Designing a minibinder for an archaeal ACT domain

A phenylalanine on one of the target's helices marks this binding site, among hydrophobic side chains from that helix and the nearby strands. The target is an ACT domain-containing protein from a Thermoprotei archaeon, and its partner is an 85-residue helical minibinder.

Target sequence: MALIRFSENVQKREELLENKIKDVLANTVISVQTDLVVLTVRKEALLGKFEALLKTIESARFFQLSQGTRTFTLVIARENYEDIISIIGRDSIIDIIDHQTAIILISPHEIIETPGIIAYITSILSSQGINMTQIISCYEDTILILNRYEALKAYQILEELILKMREKK

Starting binder: GLRKEFKRMLFSDSAEFLRYVFRNPKAFADFVEELAKLGLKDVLYWMLIVLYTAKNQYKNSRRYAASAQRFIEFVEERLEEAKRQ

Predicted complex (target, then binder):
């Protein structure tokens, strides 16, 4: 009897969490930014260069900067590539991943307090064999960085998922 | 306190930083004033990078974009003060 009741309580919590995830996704819209480049640089490469970098960023159509333990990862628009390389120095760049697309999931505020959203999304994409270059959480947005061909597949899967979640019942 | 949390978040998690700024605008203003008085220009530039990134992400949300713009303007004014040192 106690084991059965424990099992029922676990199922109930899982169902409630799933419903919250579905509600968030039903109210999510997709924005896409194509023709991006991912740069990985050593942190010391940016020392004293933030002012010049800021000038490029102010008018950029897309820019994301992620901090690792010893590196920065920049996701930039291709048209800004040469300016940014000139600022940073080609020799300071560890890695360049071209032909990237950002799929931006613009979600309602509730996503901030809904655990499992990213895991749910990545599980679905992974089950379809889709590989992601980077995942960035920026406030209410979830940003998926993918190769342009993976992004095409991912967009279709995510759009269909959102539309399905909008079907009440 | 909040100043210590702002410093930690600014360099470790820009999404968390933005949430604290929106919830604590007065404490943020005090933090920026302190940075400017200390002449810490590189920290102010980094802060502007974070705020401009947020503005670009929220440009379709008029409320958040306007708030980010006001924070940017405040930081830029204090940065000009720091440059004169």
């Amino acid at each position: 009897m106690a084991l059965i009741r424990f099992s029922e309580n676990v199922q109930k919590r899982e169902e409630l969490l799933e419903n919250k995830i579905k509600d968030v996704l039903a109210n999510t819209v997709i924005s896409v930014q194509t023709d991006l480049v991912v740069l990985t640089v050593r942190k010391e490469a940016l020392l004293g260069k933030f002012e010049a970098l800021l000038k490029t960023i102010e008018s950029a159509r897309f820019f994301q900067l992620s901090q690792g333990t010893r590196t920065f990862t920049l996701v930039i628009a291709r048209e800004n590539y040469e300016d940014i390389i000139s600022i940073i120095g080609r020799d300071s760049i560890i890695d360049i991943i071209d032909h990237q697309t950002a799929i931006i999931l613009i979600s309602p505020h509730e996503i901030i307090e809904t655990p499992g959203i990213i895991a749910y999304i990545t599980s679905i994409l992974s089950s379809q064999g889709i590989n992601m270059t980077q995942i960035i959480s920026c406030y209410e947005d979830t940003i998926l960085i993918l190769n342009r061909y993976e992004a095409l597949k991912a967009y279709q899967i995510l759009e269909e998922l959102i539309l399905k979640m909008r079907e009440k019942k | 306190g909040l100043r210590k949390e702002f410093k930690r978040m600014l360099f470790s998690d820009s999404a968390e930083f933005l949430r604290y700024v929106f919830r604590n605008p007065k404490a943020f203003a005090d933090f920026v004033e302190e940075l400017a008085k200390l002449g810490l220009k590189d920290v102010l530039y980094w802060m502007l990078i974070v705020l401009y990134t947020a503005k670009n992400q929220y440009k379709n949300s008029r409320r958040y974009a306007a708030s980010a713009q006001r924070f940017i303007e405040f930081v830029e004014e204090r940065l000009e003060e720091a440059k004169r040192q």

Every structure and binding effect described here is computed, not measured. Initially, binder helix 4 lies against target F50, L54 and F72, while helices 2 and 5 reach target Y139. Each step makes swaps in the incumbent, the best design so far. Residues belong to the binder unless marked as the target's.

Step 1. Problem: What do F11I in helix 1 and Y64F in helix 5 do? Solution: They are predicted to be tolerated, without gain, so the incumbent stays. I11 rests against target Q67, replacing a backbone hydrogen bond. F64 meets target Y139 as tyrosine does, suggesting that the hydroxyl is dispensable.

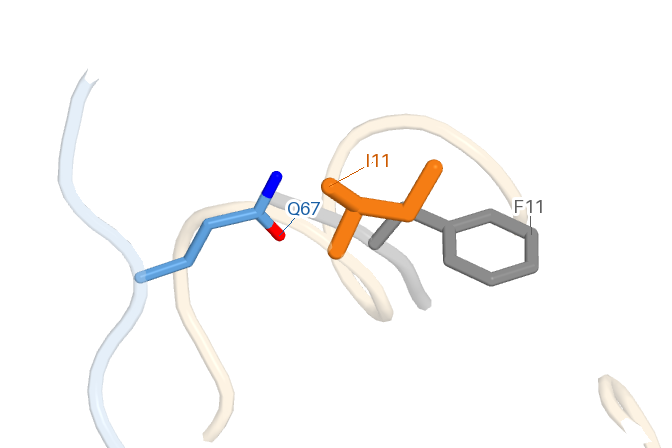
F11I beside target Q67, with the old side chain gray, the new one orange and target residues blue. Dashes in these pictures mark polar contacts in a single prediction; a bond that most other predictions lack is treated as absent in the text.

Step 2. Problem: How do Y64N and K83L, both in helix 5, fare? Solution: The variant is predicted to bind worse and is dropped. It cannot be placed reliably, so its contacts are unknown. K83 only grazes target E51, which makes losing the ring against target Y139 the likelier cause.

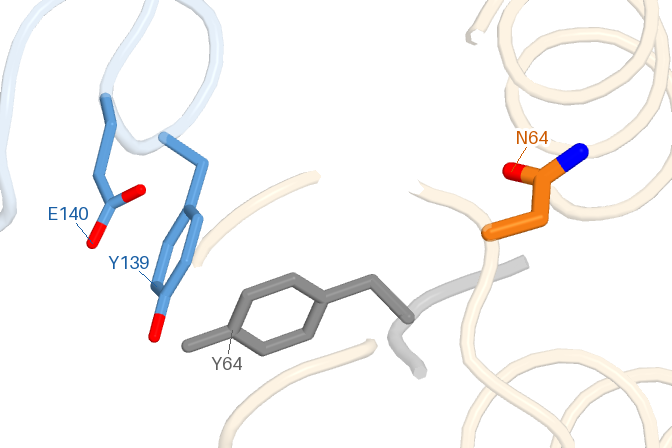
Y64N near target Y139 and E140, with the variant laid onto the earlier pose.

Step 3. Problem: What follows from F11Q with A15F in helix 2? Solution: Predicted binding is about the same, and neither swap is kept. Q11 preserves the backbone hydrogen bond to target Q67. The larger F15 reaches beyond target C138 to Y139, with no evident net benefit.

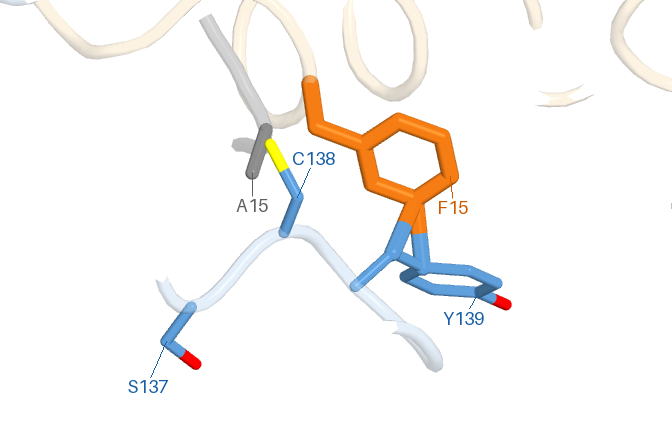
A15F with target S137, C138 and Y139.

Step 4. Problem: What about S12K in helix 1 and Y52M in helix 4? Solution: This design is expected to be a weaker binder and is set aside. In the incumbent, S12 brushes target Q67 and Y52 lies against target L54 and E58. With no dependable pose for the variant, contacts cannot explain the loss.

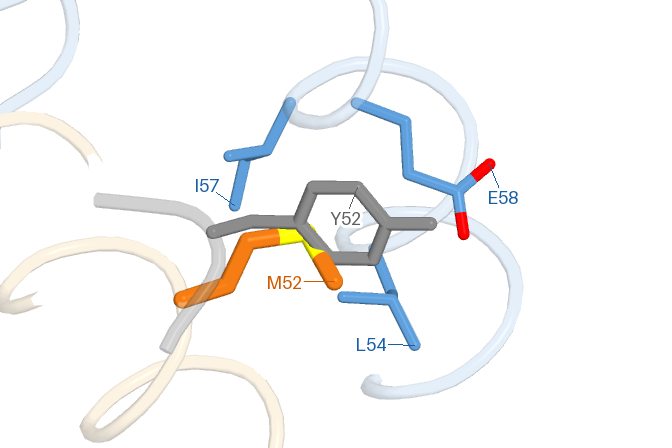
Y52M with target L54, I57 and E58.

Step 5. Problem: How does Y52Q do alongside the loop swap K59A? Solution: The pair is level by the score, so the incumbent stands. Q52 keeps contact with target E58 and trades target L54 for I57. A59 gives up the lysine's marginal contact with target R61.

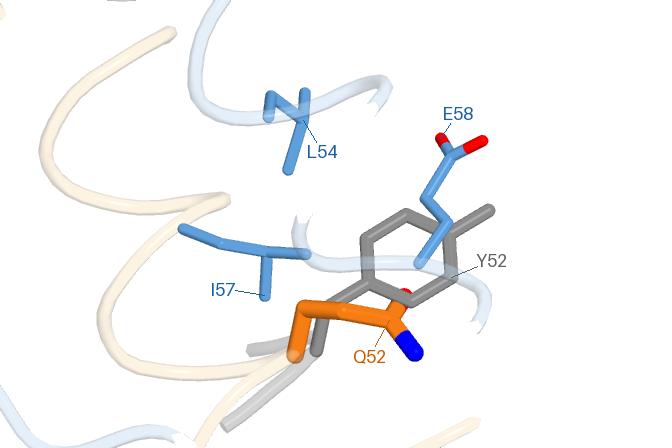
Y52Q with target L54, I57 and E58.

Step 6. Problem: What happens with F11M and, in helix 4, W46F? Solution: The design is predicted to bind better and becomes the incumbent. F46 covers target F50, L65 and F72 as tryptophan does, so a smaller ring seems sufficient for this hydrophobic patch. M11 adds a backbone hydrogen bond with target K43, and D42 gains one to the backbone of target G48. Neither swap can be credited alone.

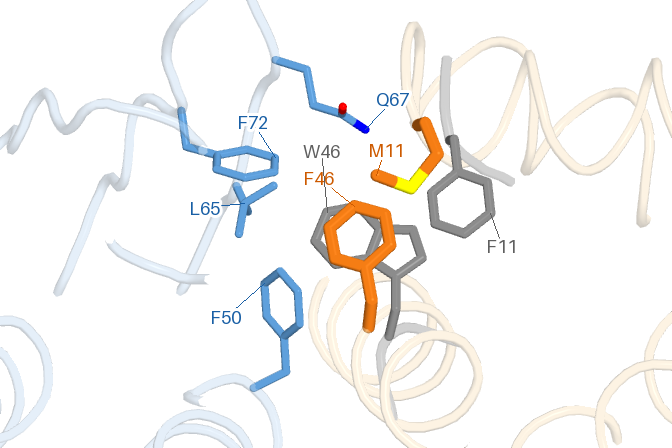
W46F and F11M with target F50, L65, Q67 and F72.

Step 7. Problem: What does Y52Q do when paired with Y64L? Solution: Together they are predicted to be advantageous, and both carry forward. Q52 adds target I57 to the tyrosine's contacts, while L64 keeps a nonpolar surface against target Y139. Elsewhere, R23 gains a salt bridge with target E113, though I49 and T53 leave target F63. Step 5 hints that leucine matters, but its different background prevents a clean comparison.

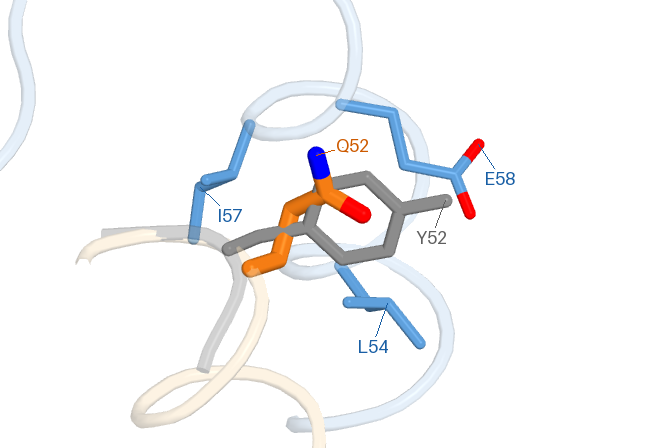
Y52Q beside target L54, I57 and E58.

Step 8. Problem: What comes of Y45R in helix 4 with L64M? Solution: The variant is predicted to bind far worse and is discarded. Y45 lies against target F50 and hydrogen-bonds to target E51. In the variant's different pose, R45 meets target Y155 instead, and M64 has no lasting contact. A flexible, charged side chain may be a poor substitute for that ring, although the swaps are not separated.

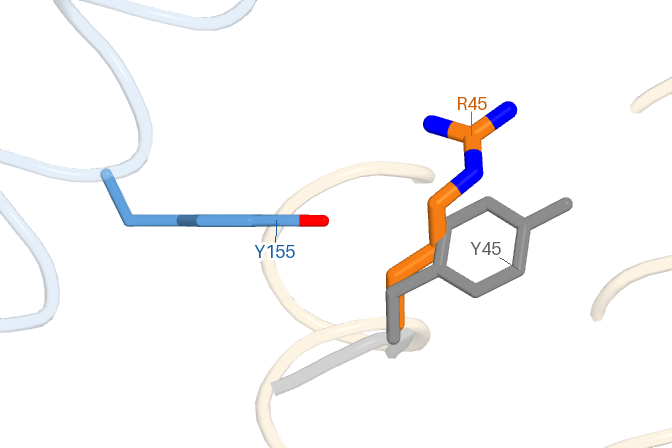
Y45R near target Y155, with the old binder laid onto the new pose.

Step 9. Problem: How do D42E in helix 4 and the loop swap S61Q compare with the incumbent? Solution: They are predicted to be tolerated but bring no advance, and are not kept. The longer E42 retains the hydrogen bond to the backbone of target G48, resting there instead of on target F50. Q61, replacing a largely disengaged serine, only skims target I106, E140 and D141.

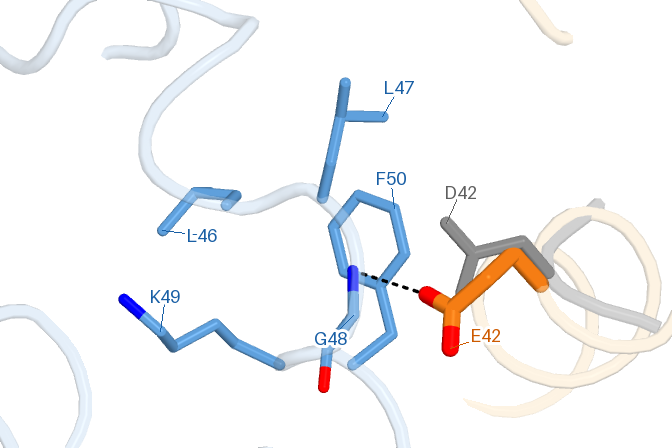
D42E with target L47, G48, K49 and F50.

Step 10. Problem: What is the effect of M11W with L64Q? Solution: The pair is inferior by the score, leaving the incumbent in place. W11 adds contacts with target K43 and F72, and the new glutamine still touches target Y139, but the salt bridge from R23 disappears. A polar amide may suit that aromatic neighbor less well than leucine does.

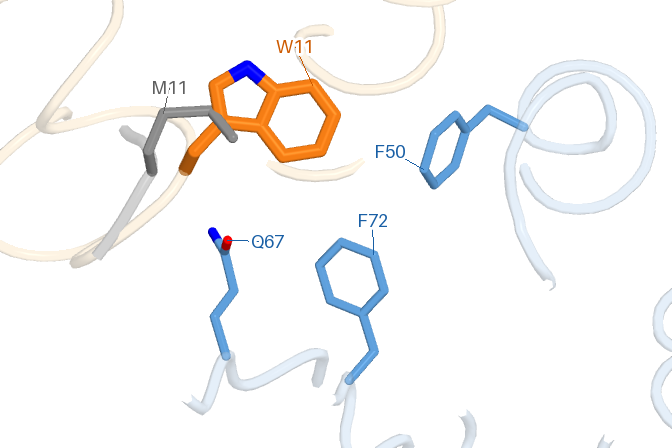
M11W with target F50, Q67 and F72.

Step 11. Problem: Where do L18Q in helix 2 and F46H lead? Solution: The result is expected to be a much weaker binder and is dropped. Position 18 stays at the fringe of target C138 and Y139. H46 keeps target F50 and F72 but loses target L65 and Q67. A polar ring probably suits this patch poorly, though Q18 could also disturb the binder's own packing.

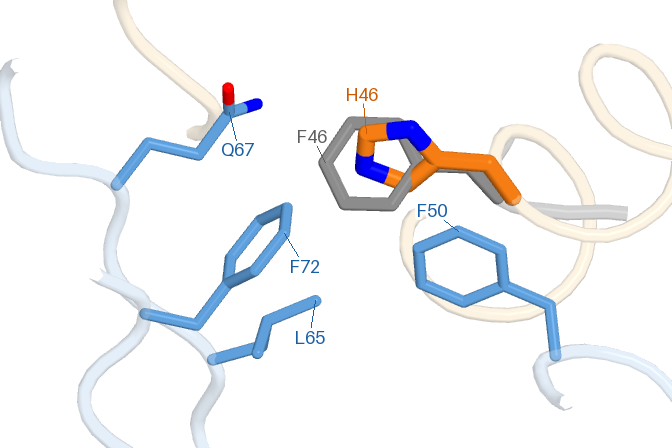
F46H with target F50, L65, Q67 and F72.

Step 12. Problem: What if D42E comes with N56E, also in helix 4? Solution: The combination is predicted to be severely damaging and is rejected. The binder sits differently, with E42 against target Y155 and Q156, and E56 loses the asparagine's hydrogen bond to the backbone of target I57. Since D42E is tolerated in step 9, suspicion falls on E56, whose charged side chain cannot donate such a bond.

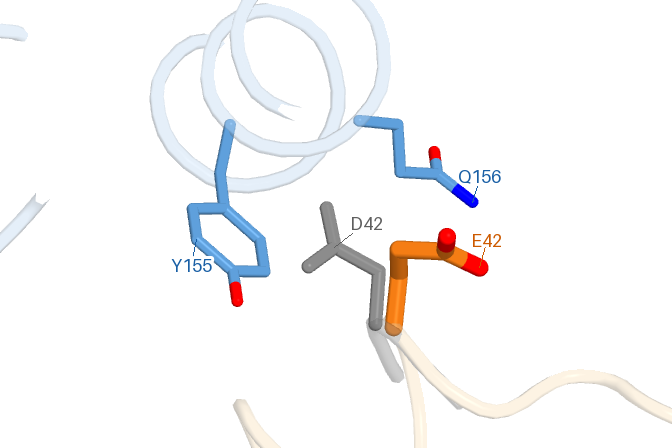
D42E near target Y155 and Q156, with the old binder laid onto the new pose.

Step 13. Problem: How does M11W fare with F22L in helix 2? Solution: This variant is predicted to bind worse, so the incumbent stays. W11 reaches target F50 and F72, but L22 loses the phenylalanine's contact with target Y139. A15, R19 and R23 also lose contacts, which may outweigh whatever the tryptophan adds.

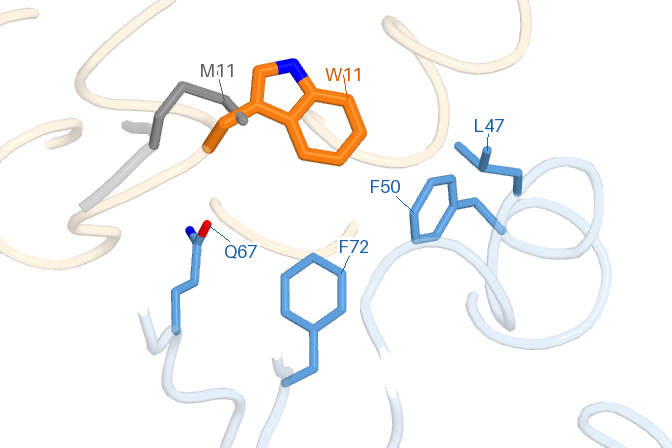
M11W with target L47, F50, Q67 and F72.

Step 14. Problem: How does M11W fare with T53S in helix 4? Solution: This variant is superior by the score and becomes the incumbent. The pose shifts, and W11 spreads across target K43, L47, F50 and F72, its backbone hydrogen bond moving from target Q67 to K43. Where T53 simply rests on target Q64, S53 hydrogen-bonds to it and to the backbone of target L65. A15 and R19 lose contacts. Removing a methyl group may let helix 4 settle against the strand in a way that accommodates tryptophan, but serine is never tested alone.

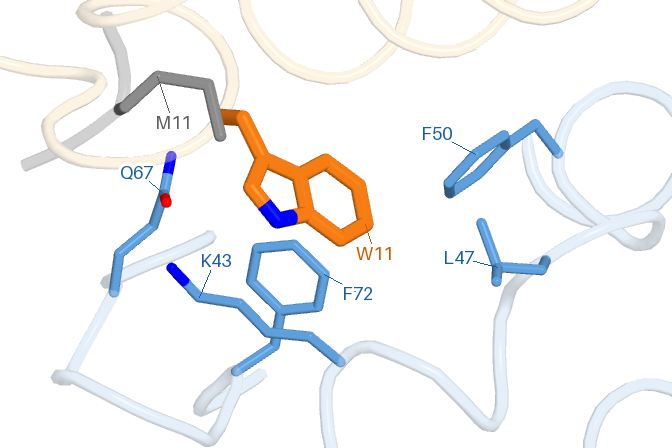
M11W with target K43, L47, F50, Q67 and F72.

Step 15. Problem: What do the neighboring loop swaps N60H and S61Q do? Solution: The design is predicted to bind far worse and is not kept. H60 stays against target I106, but the hydrogen bond to target D141 passes to Q61. The pose shifts, separating L10 from target Q67 and W11 from target K43. S61Q is tolerated in step 9, so the bulkier histidine, or the pairing, is the likelier cause.

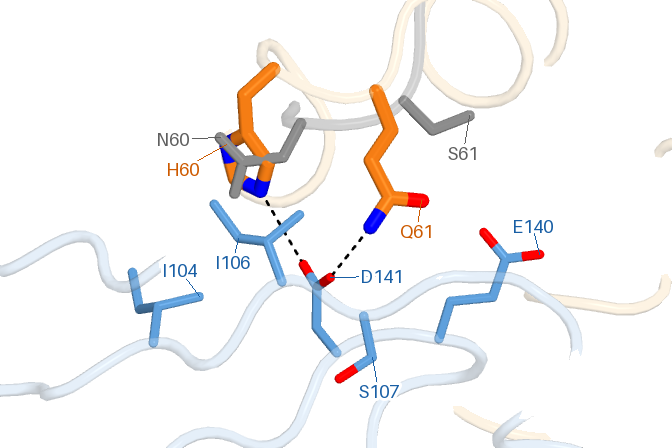
N60H and S61Q with target I104, I106, S107, E140 and D141.

The best design overall comes from step 14 and carries F11W, W46F, Y52Q, T53S and Y64L relative to the start. It is predicted to bind far better than the starting binder, and its interface is modelled with confidence.

Final binder: GLRKEFKRMLWSDSAEFLRYVFRNPKAFADFVEELAKLGLKDVLYFMLIVLQSAKNQYKNSRRLAASAQRFIEFVEERLEEAKRQ

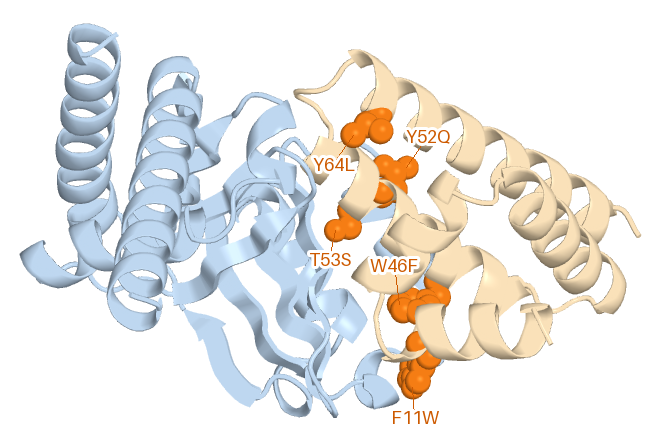
The whole final complex, with the target pale blue, the binder pale orange and side chains that differ from the start as orange spheres.

The predictions favor a hydrophobic cover for target F50, L54 and F72: aromatic rings at binder positions 11, 45 and 46, supported by aliphatic L48 and I49. Tryptophan at 11 comes out ahead only in the company of S53. Along the target's strands they favor compact polar side chains, with S53 and N56 hydrogen-bonding to target F63 through L65, and N60 to target D141. Glutamine fits at 52 beside target E58, and leucine at 64 against target Y139.

Because the swaps come in pairs, the cautions are inferences. The predictions argue against arginine at 45, histidine at 46 or 60, glutamate at 56, polar amides at 64 and leucine in place of the ring at 22.